Tuning a nanobody against a RelE/ParE family toxin

The target, a bacterial type II toxin-antitoxin system RelE/ParE family toxin: MKLVFSPVAIEDLQRLYIFISERNPSSLKKAAKRLRQAFEILKEHPLIGYELDHLTGIRELLVPFGKGNYVIRYRAEKKRVSIAHLWHSREDREAKEA

The starting binder, a nanobody (VHH): DVQLVESGGGLVQAGGSLGLSCAASGTIDDVYFVGWYRQAPGKQREMVATSVLGEMEIYADSAKGRFTISRDNAKNTVYLQMNSLKPEDTAVYYCNYLLQRSSGVAQLYWGQGTQVTVSS

Modelled complex:
């Protein structure tokens, strides 16, 4: 399985790394390693995530880190895993204030 | 402070090849992303290729199979090899880095851009 990122997912990943480094700069290397491992798991086990919507085939994988989870929203396709969005659960809490 | 310098742009005939480079200088602890973006006149800037620390390489559909991102970690330099160039590849090409300095907060840095022109 190949791993593909949308342009939005690349921006999400950059934002996520900045978010982590703002809270604890020394943890960013560990966080990056944890995310790389999760992406390798998705390449090997594309259906491991929870199916969020039957019609679109969107899935989510939760990856424990710190006081929450990384959330990887993706779709398992015939030849690839397509990463649509990424965030940390603490970001989601902050974003809901809008 | 961190400075990014792109080079290698220029004029090339359709079907030709061109290599871009982007050197980062200054106080750099860790590099997490390096990438190439481009912006054609009247269009939005778009991602062309991104390399994540640990050698995960991501390409836009328009670049896949023709462009190759690579890096020299010792020189903090990222490259974009562009083959089978088309007139629609004409754009200003920008590199970016997401990196940590001694202050510890990761920041996104952009180069000034290098013009690539592909004539038919």
């Amino acid at each position: 399985m190949k791993l593909v990122f949308s342009p939005v997912a690349i921006e999400d990943l950059q934002r996520l790394y900045i978010f982590i480094s703002e809270r604890n700069p020394s943890s960013l290397k560990k966080a990056a390693k944890r995310l790389r491992q999760a992406f390798e798991i998705l390449k090997e086990h594309p259906l491991i995530g929870y199916e969020l919507d039957h019609l679109t085939g969107i899935r989510e994988l939760l990856v424990p880190f710190g006081k929450g989870n990384y959330v990887i929203r993706y779709r398992a396709e015939k030849k690839r895993v397509s990463i649509a969005h990424l965030w940390h659960s603490r970001e989601d809490r902050e974003a809901k204030e809008a | 402070d961190v400075q990014l310098v792109e080079s290698g742009g220029g004029l090339v005939q359709a079907g030709g090849s061109l290599g871009l480079s982007c050197a980062a200088s200054g106080t750099i602890d860790d590099v997490y992303f390096v990438g190439w973006y481009r912006q054609a006149p009247g269009k939005q800037r778009e991602m062309v290729a991104t390399s994540v620390l640990g050698e995960m390489e991501i390409y836009a559909d328009s670049a896949k199979g023709r462009f190759t991102i690579s890096r020299d970690n010792a020189k903090n330099t990222v490259y974009l090899q562009m083959n089978s160039l088309k007139p629609e590849d004409t754009a200003v090409y920008y590199c970016n880095y997401l990196l940590q300095r001694s202050s510890g907060v990761a920041q996104l840095y952009w180069g000034q851009g290098t013009q690539v022109t592909v004539s038919s």

The site lay mostly on the target's helices. Ile10, Leu13, Gln14, Tyr17 and Ile18 formed a largely hydrophobic stretch, while Leu28, Ala32 and Phe39 lay among the charged Lys29, Arg36, Glu40 and Lys43. A target strand contributed Leu3, Val4 and Phe5. The nanobody met this surface with all three binding loops, CDR1, CDR2 and CDR3.

Numbering is sequential along each chain and follows no antibody scheme. Nothing was assayed: all structures and effects on binding were predicted by a model. Each variant was made from, and compared with, the current lead, initially the starting binder.

1. Y32R changed a CDR1 tyrosine that rested against the target's Tyr17, Leu28, Lys29 and Ala32. Predicted affinity for the target: greatly worsened. The model could not place the variant with confidence, so there were no new contacts to inspect. Plausibly, arginine gave up the ring's packing while bringing a positive charge near the target's Lys29. Tyr32 stayed in the binder.

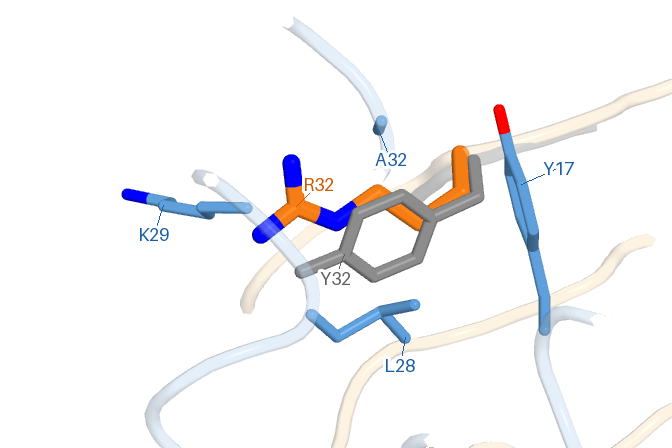
Y32R laid onto the earlier pose, with the old side chain gray, the new one orange, and target residues Tyr17, Leu28, Lys29 and Ala32 blue. Dashes in these pictures mark polar contacts in a single prediction; the discussion ignores those that don't recur across predictions.

2. The binder was altered by L98I, at a CDR3 leucine that touched the target's Gln14, Tyr17 and Ile18. Its predicted grip stayed about as it was. Isoleucine missed target Tyr17 and the pose shifted: binder Val52 and Leu53 picked up contacts, while binder Asp30 lost its salt bridge to target Lys29. Gains and losses may have balanced, and the change was not kept.

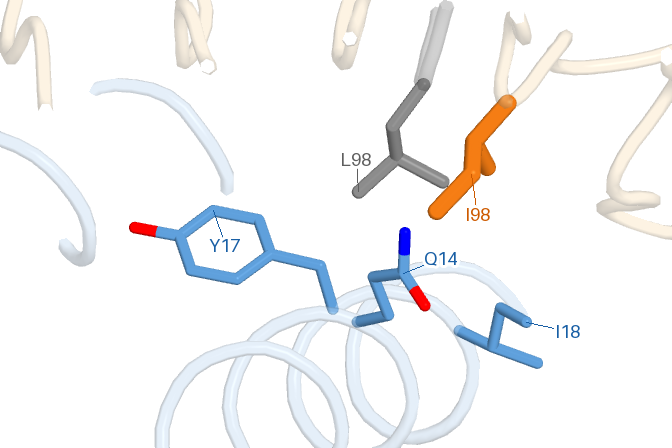
L98I beside target residues Gln14, Tyr17 and Ile18.

3. M56F and I58T in CDR2 came with V105A in CDR3. On the target, the methionine had touched Leu3, Phe5 and Phe39, the isoleucine Phe5 and Ile10, and the valine Glu22. Probably, going by the prediction, these changes left the binder holding on more tightly. Phenylalanine kept methionine's partners and also reached target Arg36, Glu40 and Lys43. Threonine met target Val4 and hydrogen-bonded to the backbone of Phe5, while alanine touched target Ser21 and Glu22. Broader packing and a bond to the strand could both have helped, but no change was isolated. This variant became the current lead.

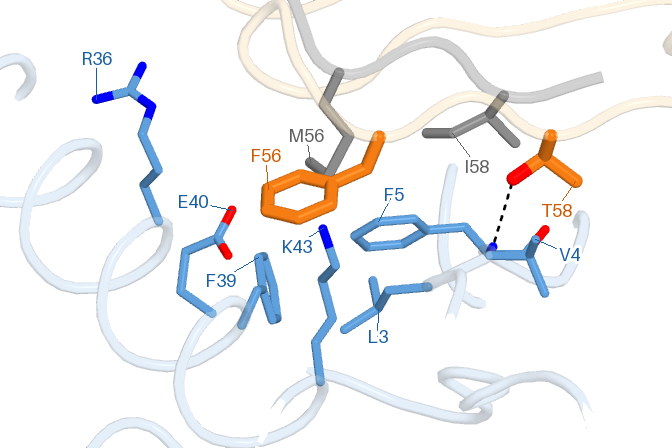
M56F and I58T with target residues Leu3, Val4, Phe5, Arg36, Phe39, Glu40 and Lys43.

4. L53E replaced a CDR2 leucine that lay against the target's Tyr17, Arg36 and Phe39, its backbone hydrogen-bonded to that arginine. Here is what the change did: it raised predicted affinity. Glutamate formed a salt bridge with target Arg36 and a hydrogen bond with target Tyr17, while binder Glu55 lost its own bridge to the arginine. An acid able to serve both polar partners apparently suited this spot better than leucine. The change was carried forward.

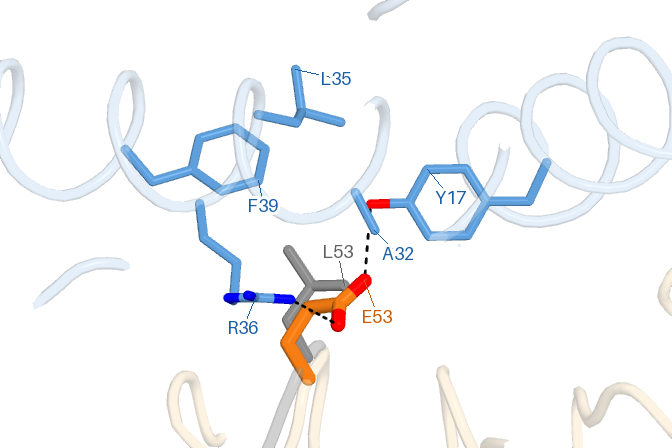
L53E among target residues Tyr17, Ala32, Leu35, Arg36 and Phe39.

5. E53R exchanged that glutamate, the partner of target Tyr17 and Arg36, for arginine. Per the model, this probably lowered affinity sharply. No reliable pose emerged. Repulsion from target Arg36 would fit the order at this position: negative was best, neutral next and positive worst. The current lead kept Glu53.

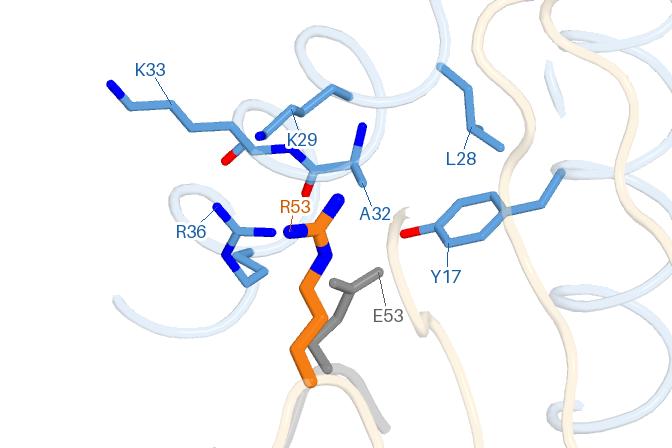
E53R laid onto the earlier pose, near target residues Tyr17, Ala32, Lys33 and Arg36.

6. Y32D was paired with T58F. The CDR1 tyrosine had contacted target Tyr17, Leu28 and Ala32, and the CDR2 threonine had held the target's strand at Val4 and Phe5. Together, the changes greatly weakened computed binding. Aspartate reached only target Tyr17, and phenylalanine lay on target Pro7 and Ile10 without the backbone hydrogen bond. Losing either the tyrosine ring or that bond could have been costly. Neither change was kept.

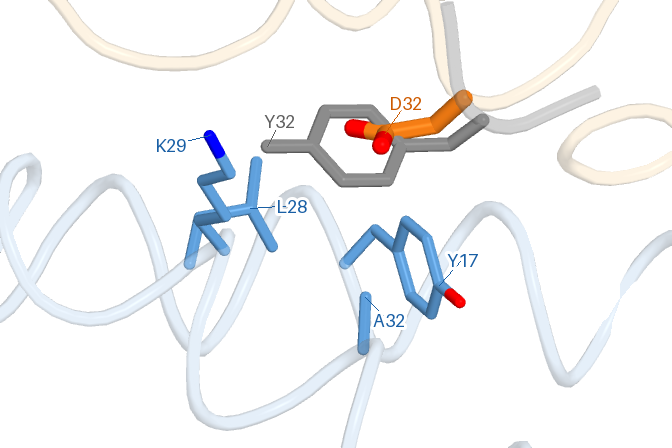
Y32D with target residues Tyr17, Leu28, Lys29 and Ala32.

7. Y32L alone replaced the same tyrosine, which spanned target Tyr17, Leu28 and Ala32. Modelled affinity for the target: much worse. Leucine touched only Tyr17 of that group, and binder Ala105 came away from target Ser21 and Glu22. Since leucine added no charge, the result suggested that this position needed the reach and flat face of a ring, beyond hydrophobicity alone. The tyrosine was retained.

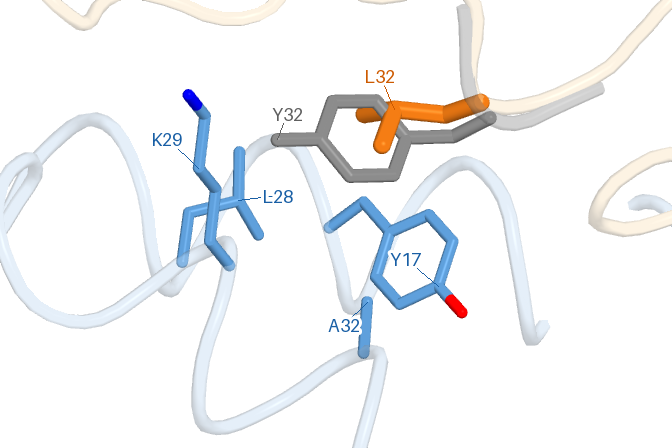
Y32L with target residues Tyr17, Leu28, Lys29 and Ala32.

8. The binder's CDR1 was altered by D30T and F33I. The aspartate had formed a salt bridge with target Lys29, and the phenylalanine by now touched only target Ile10. The predicted grip tightened. Isoleucine settled against target Leu13, Gln14 and Tyr17. Threonine only grazed the lysine, but binder Asp29 took over the salt bridge. A better fit to the helix with the charge pairing preserved could explain the gain, though neither change was tried alone. Both entered the current lead.

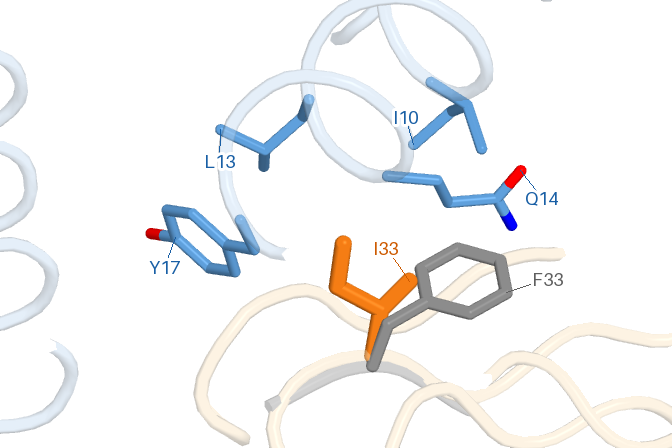
F33I with target residues Ile10, Leu13, Gln14 and Tyr17.

9. L98R changed the CDR3 leucine lying against target Gln14, Tyr17 and Ile18. Probably, as modelled, it left the binder attached far less tightly. The complex was too uncertain for contacts to be read. Isoleucine had been tolerated here, so the likely trouble was a long, charged side chain on a mostly nonpolar helix face. The variant was dropped.

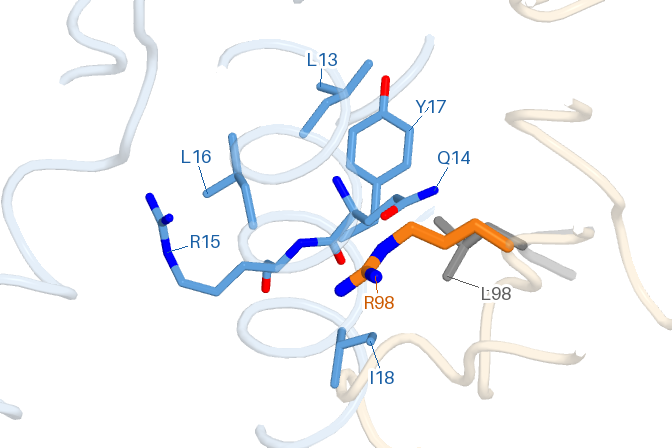
L98R laid onto the earlier pose, beside target residues Leu13 through Ile18.

10. T50V in CDR2 came with G104L and A106M in CDR3. The threonine had touched target Ile10, the glycine had brushed target Pro25, and the alanine's backbone had hydrogen-bonded to target Ser21. Here is what the trio did: it lowered predicted affinity. Valine kept threonine's contact and leucine found no stable partner. Methionine kept the backbone bond and added packing against target Tyr17, Ser21 and Leu28. However, binder Glu55 and Phe56 lost contact with target Arg36, which may have outweighed the additions. No single change could be blamed, and none was kept.

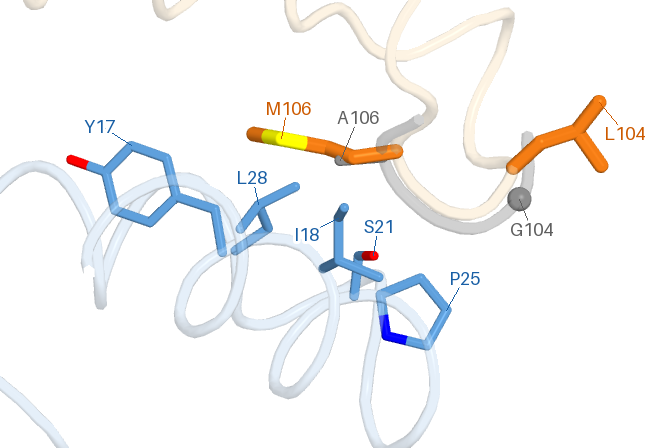
A106M and G104L with target residues Tyr17, Ile18, Ser21, Pro25 and Leu28.

11. T30Y replaced the CDR1 threonine that skimmed target Lys29. Per the model, it probably did little to affinity. Tyrosine lay against the lysine, while binder Glu53 lost its hydrogen bond to target Tyr17. These effects may have cancelled, or both may have been small. The current lead stood.

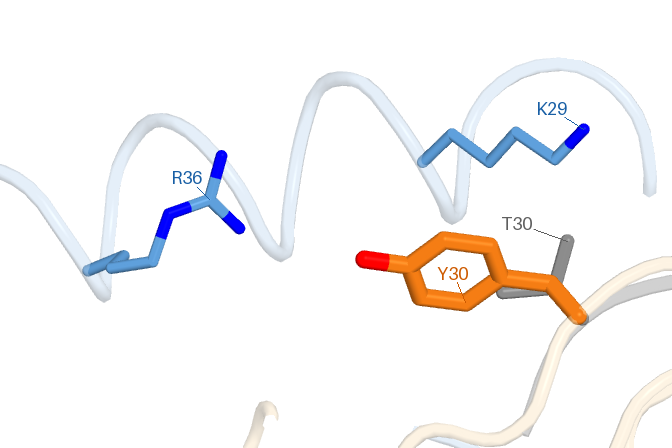
T30Y with target residues Lys29 and Arg36.

12. F56D was combined with G104R. The CDR2 phenylalanine had sat among target Leu3, Phe5, Arg36, Phe39, Glu40 and Lys43, whereas the CDR3 glycine scarcely reached target Pro25. The pair severely weakened predicted binding, and the model found no dependable arrangement. Putting a short acid against hydrophobic residues and near target Glu40 was a plausible cause, although the arginine may also have contributed. Both changes were discarded.

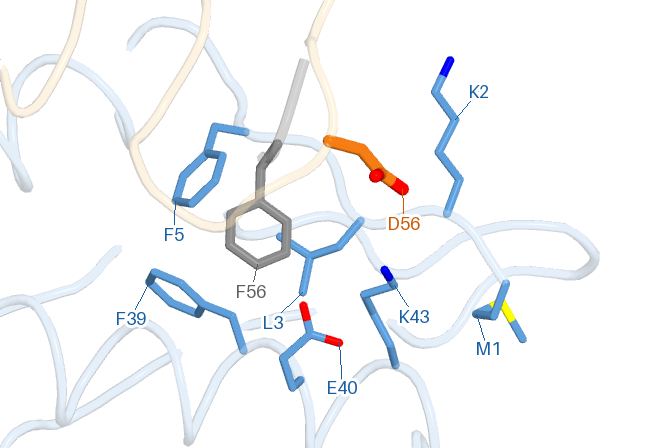
F56D laid onto the earlier pose, near target residues Leu3, Phe5, Phe39, Glu40 and Lys43.

13. E55T changed a CDR2 glutamate that leaned on target Arg36 and sat near the like charge of target Glu40. Expected affinity for the target: roughly maintained. Threonine made only a glancing contact with that glutamate and no longer met the arginine. Relief from repulsion may have been offset by lost packing. The change was not adopted.

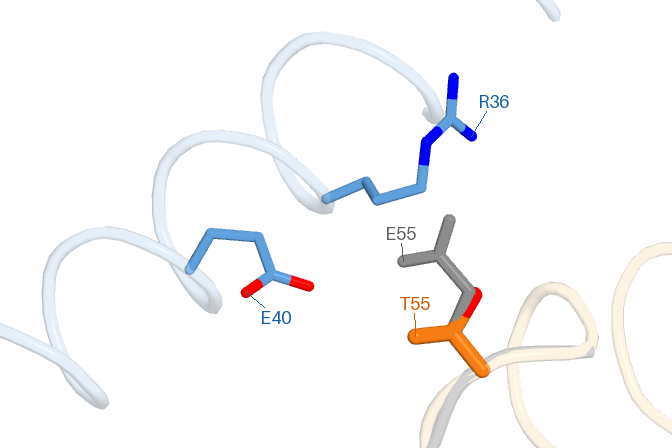
E55T with target residues Arg36 and Glu40.

14. The binder was altered in all three loops by D29L, F56Y and A106I. The aspartate had paired with target Lys29, the phenylalanine had covered the patch around target Phe5 and Phe39, and the alanine had bonded to target Ser21. The computed grip loosened. Leucine made no lasting contact. Tyrosine hydrogen-bonded to target Glu40 but no longer reached Arg36 or Lys43. Isoleucine kept the backbone bond and added contacts including target Leu28, while binder Gln100 lost its hold on target Pro25 and Leu28. The missing salt bridge, narrower ring packing or crowding in CDR3 could each have mattered. The variant was set aside.

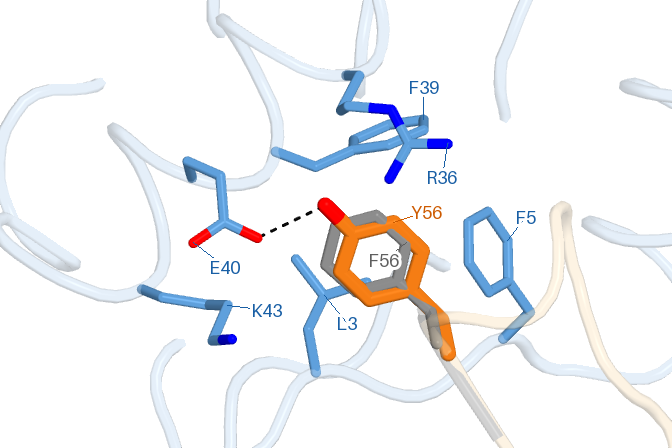
F56Y with target residues Leu3, Phe5, Arg36, Phe39, Glu40 and Lys43.

15. Y32G, F56P and L98Y came together. On the target, the tyrosine had covered Tyr17, Leu28 and Ala32, the phenylalanine the patch around Phe5 and Phe39, and the leucine Gln14, Tyr17 and Ile18. Probably, by the model's estimate, the result bound far less tightly. It could not be positioned reliably. Removing two rings likely stripped away much of the packing, though proline's rigid backbone or the new tyrosine's bulk could have shared the blame. The current lead was unchanged.

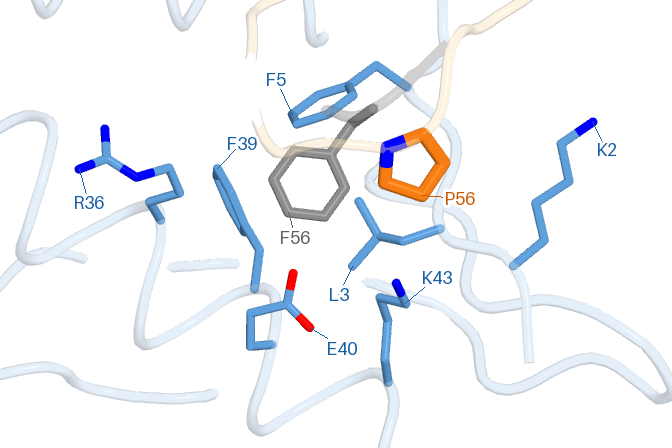
F56P laid onto the earlier pose, near target residues Leu3, Phe5, Arg36 and Phe39.

16. T30S and I33P in CDR1 were joined by T50S in CDR2. The first threonine had grazed target Lys29, the isoleucine had touched target Leu13, Gln14 and Tyr17, and the second threonine had met target Ile10. Here is what the changes did: they lowered modelled affinity. Both serines kept their predecessors' contacts. Proline lost target Gln14, which instead hydrogen-bonded to binder Asn96. These modest differences did not clearly explain the decline, though proline may have strained the loop. None was carried forward.

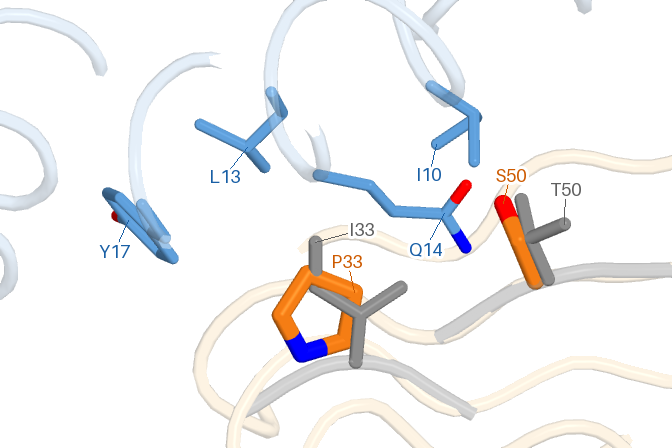
I33P and T50S with target residues Ile10, Leu13, Gln14 and Tyr17.

The best design overall was variant 8, carrying D30T, F33I, L53E, M56F, I58T and V105A. It was predicted to bind far better than the starting nanobody, with a confidently modelled interface.

Its sequence: DVQLVESGGGLVQAGGSLGLSCAASGTIDTVYIVGWYRQAPGKQREMVATSVEGEFETYADSAKGRFTISRDNAKNTVYLQMNSLKPEDTAVYYCNYLLQRSSGAAQLYWGQGTQVTVSS

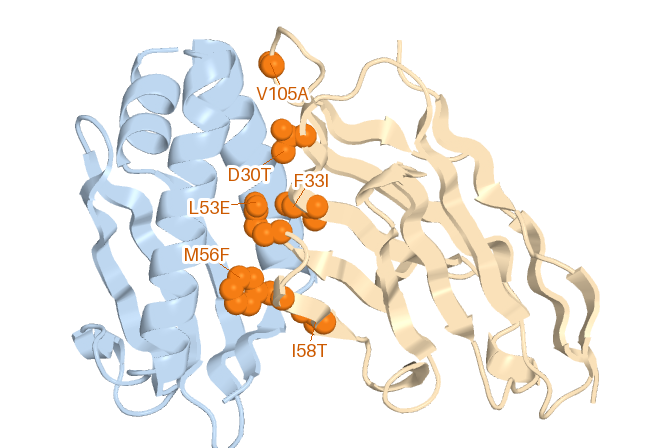
The whole final complex, with the target pale blue, the binder pale orange, and side chains that differ from the start as orange spheres.

The predictions favored a binder that covered the target's hydrophobic surfaces with closely fitting side chains. Around target Tyr17, that meant an aromatic tyrosine at binder position 32 and an aliphatic leucine or isoleucine at 98. Binder position 53 did best with glutamate, complementing target Arg36. With support only from combined changes, the predictions also favored binder Phe56 against target Leu3, Phe5 and Phe39, binder Thr58 bonding to the target's strand, and binder Ile33 on the helix. Every lead also offered a CDR1 aspartate to target Lys29 and kept a small alanine at binder position 106. Binder positions 30 and 55 appeared more forgiving.

The predictions argued against arginine at binder positions 32, 53 and 98, and against giving up the ring at 32. Less directly, they disfavored aspartate or proline at 56, proline at 33, and extra bulk at 58, 104 or 106. Where larger side chains added contacts, those gains had to be weighed against what the rest of the interface lost.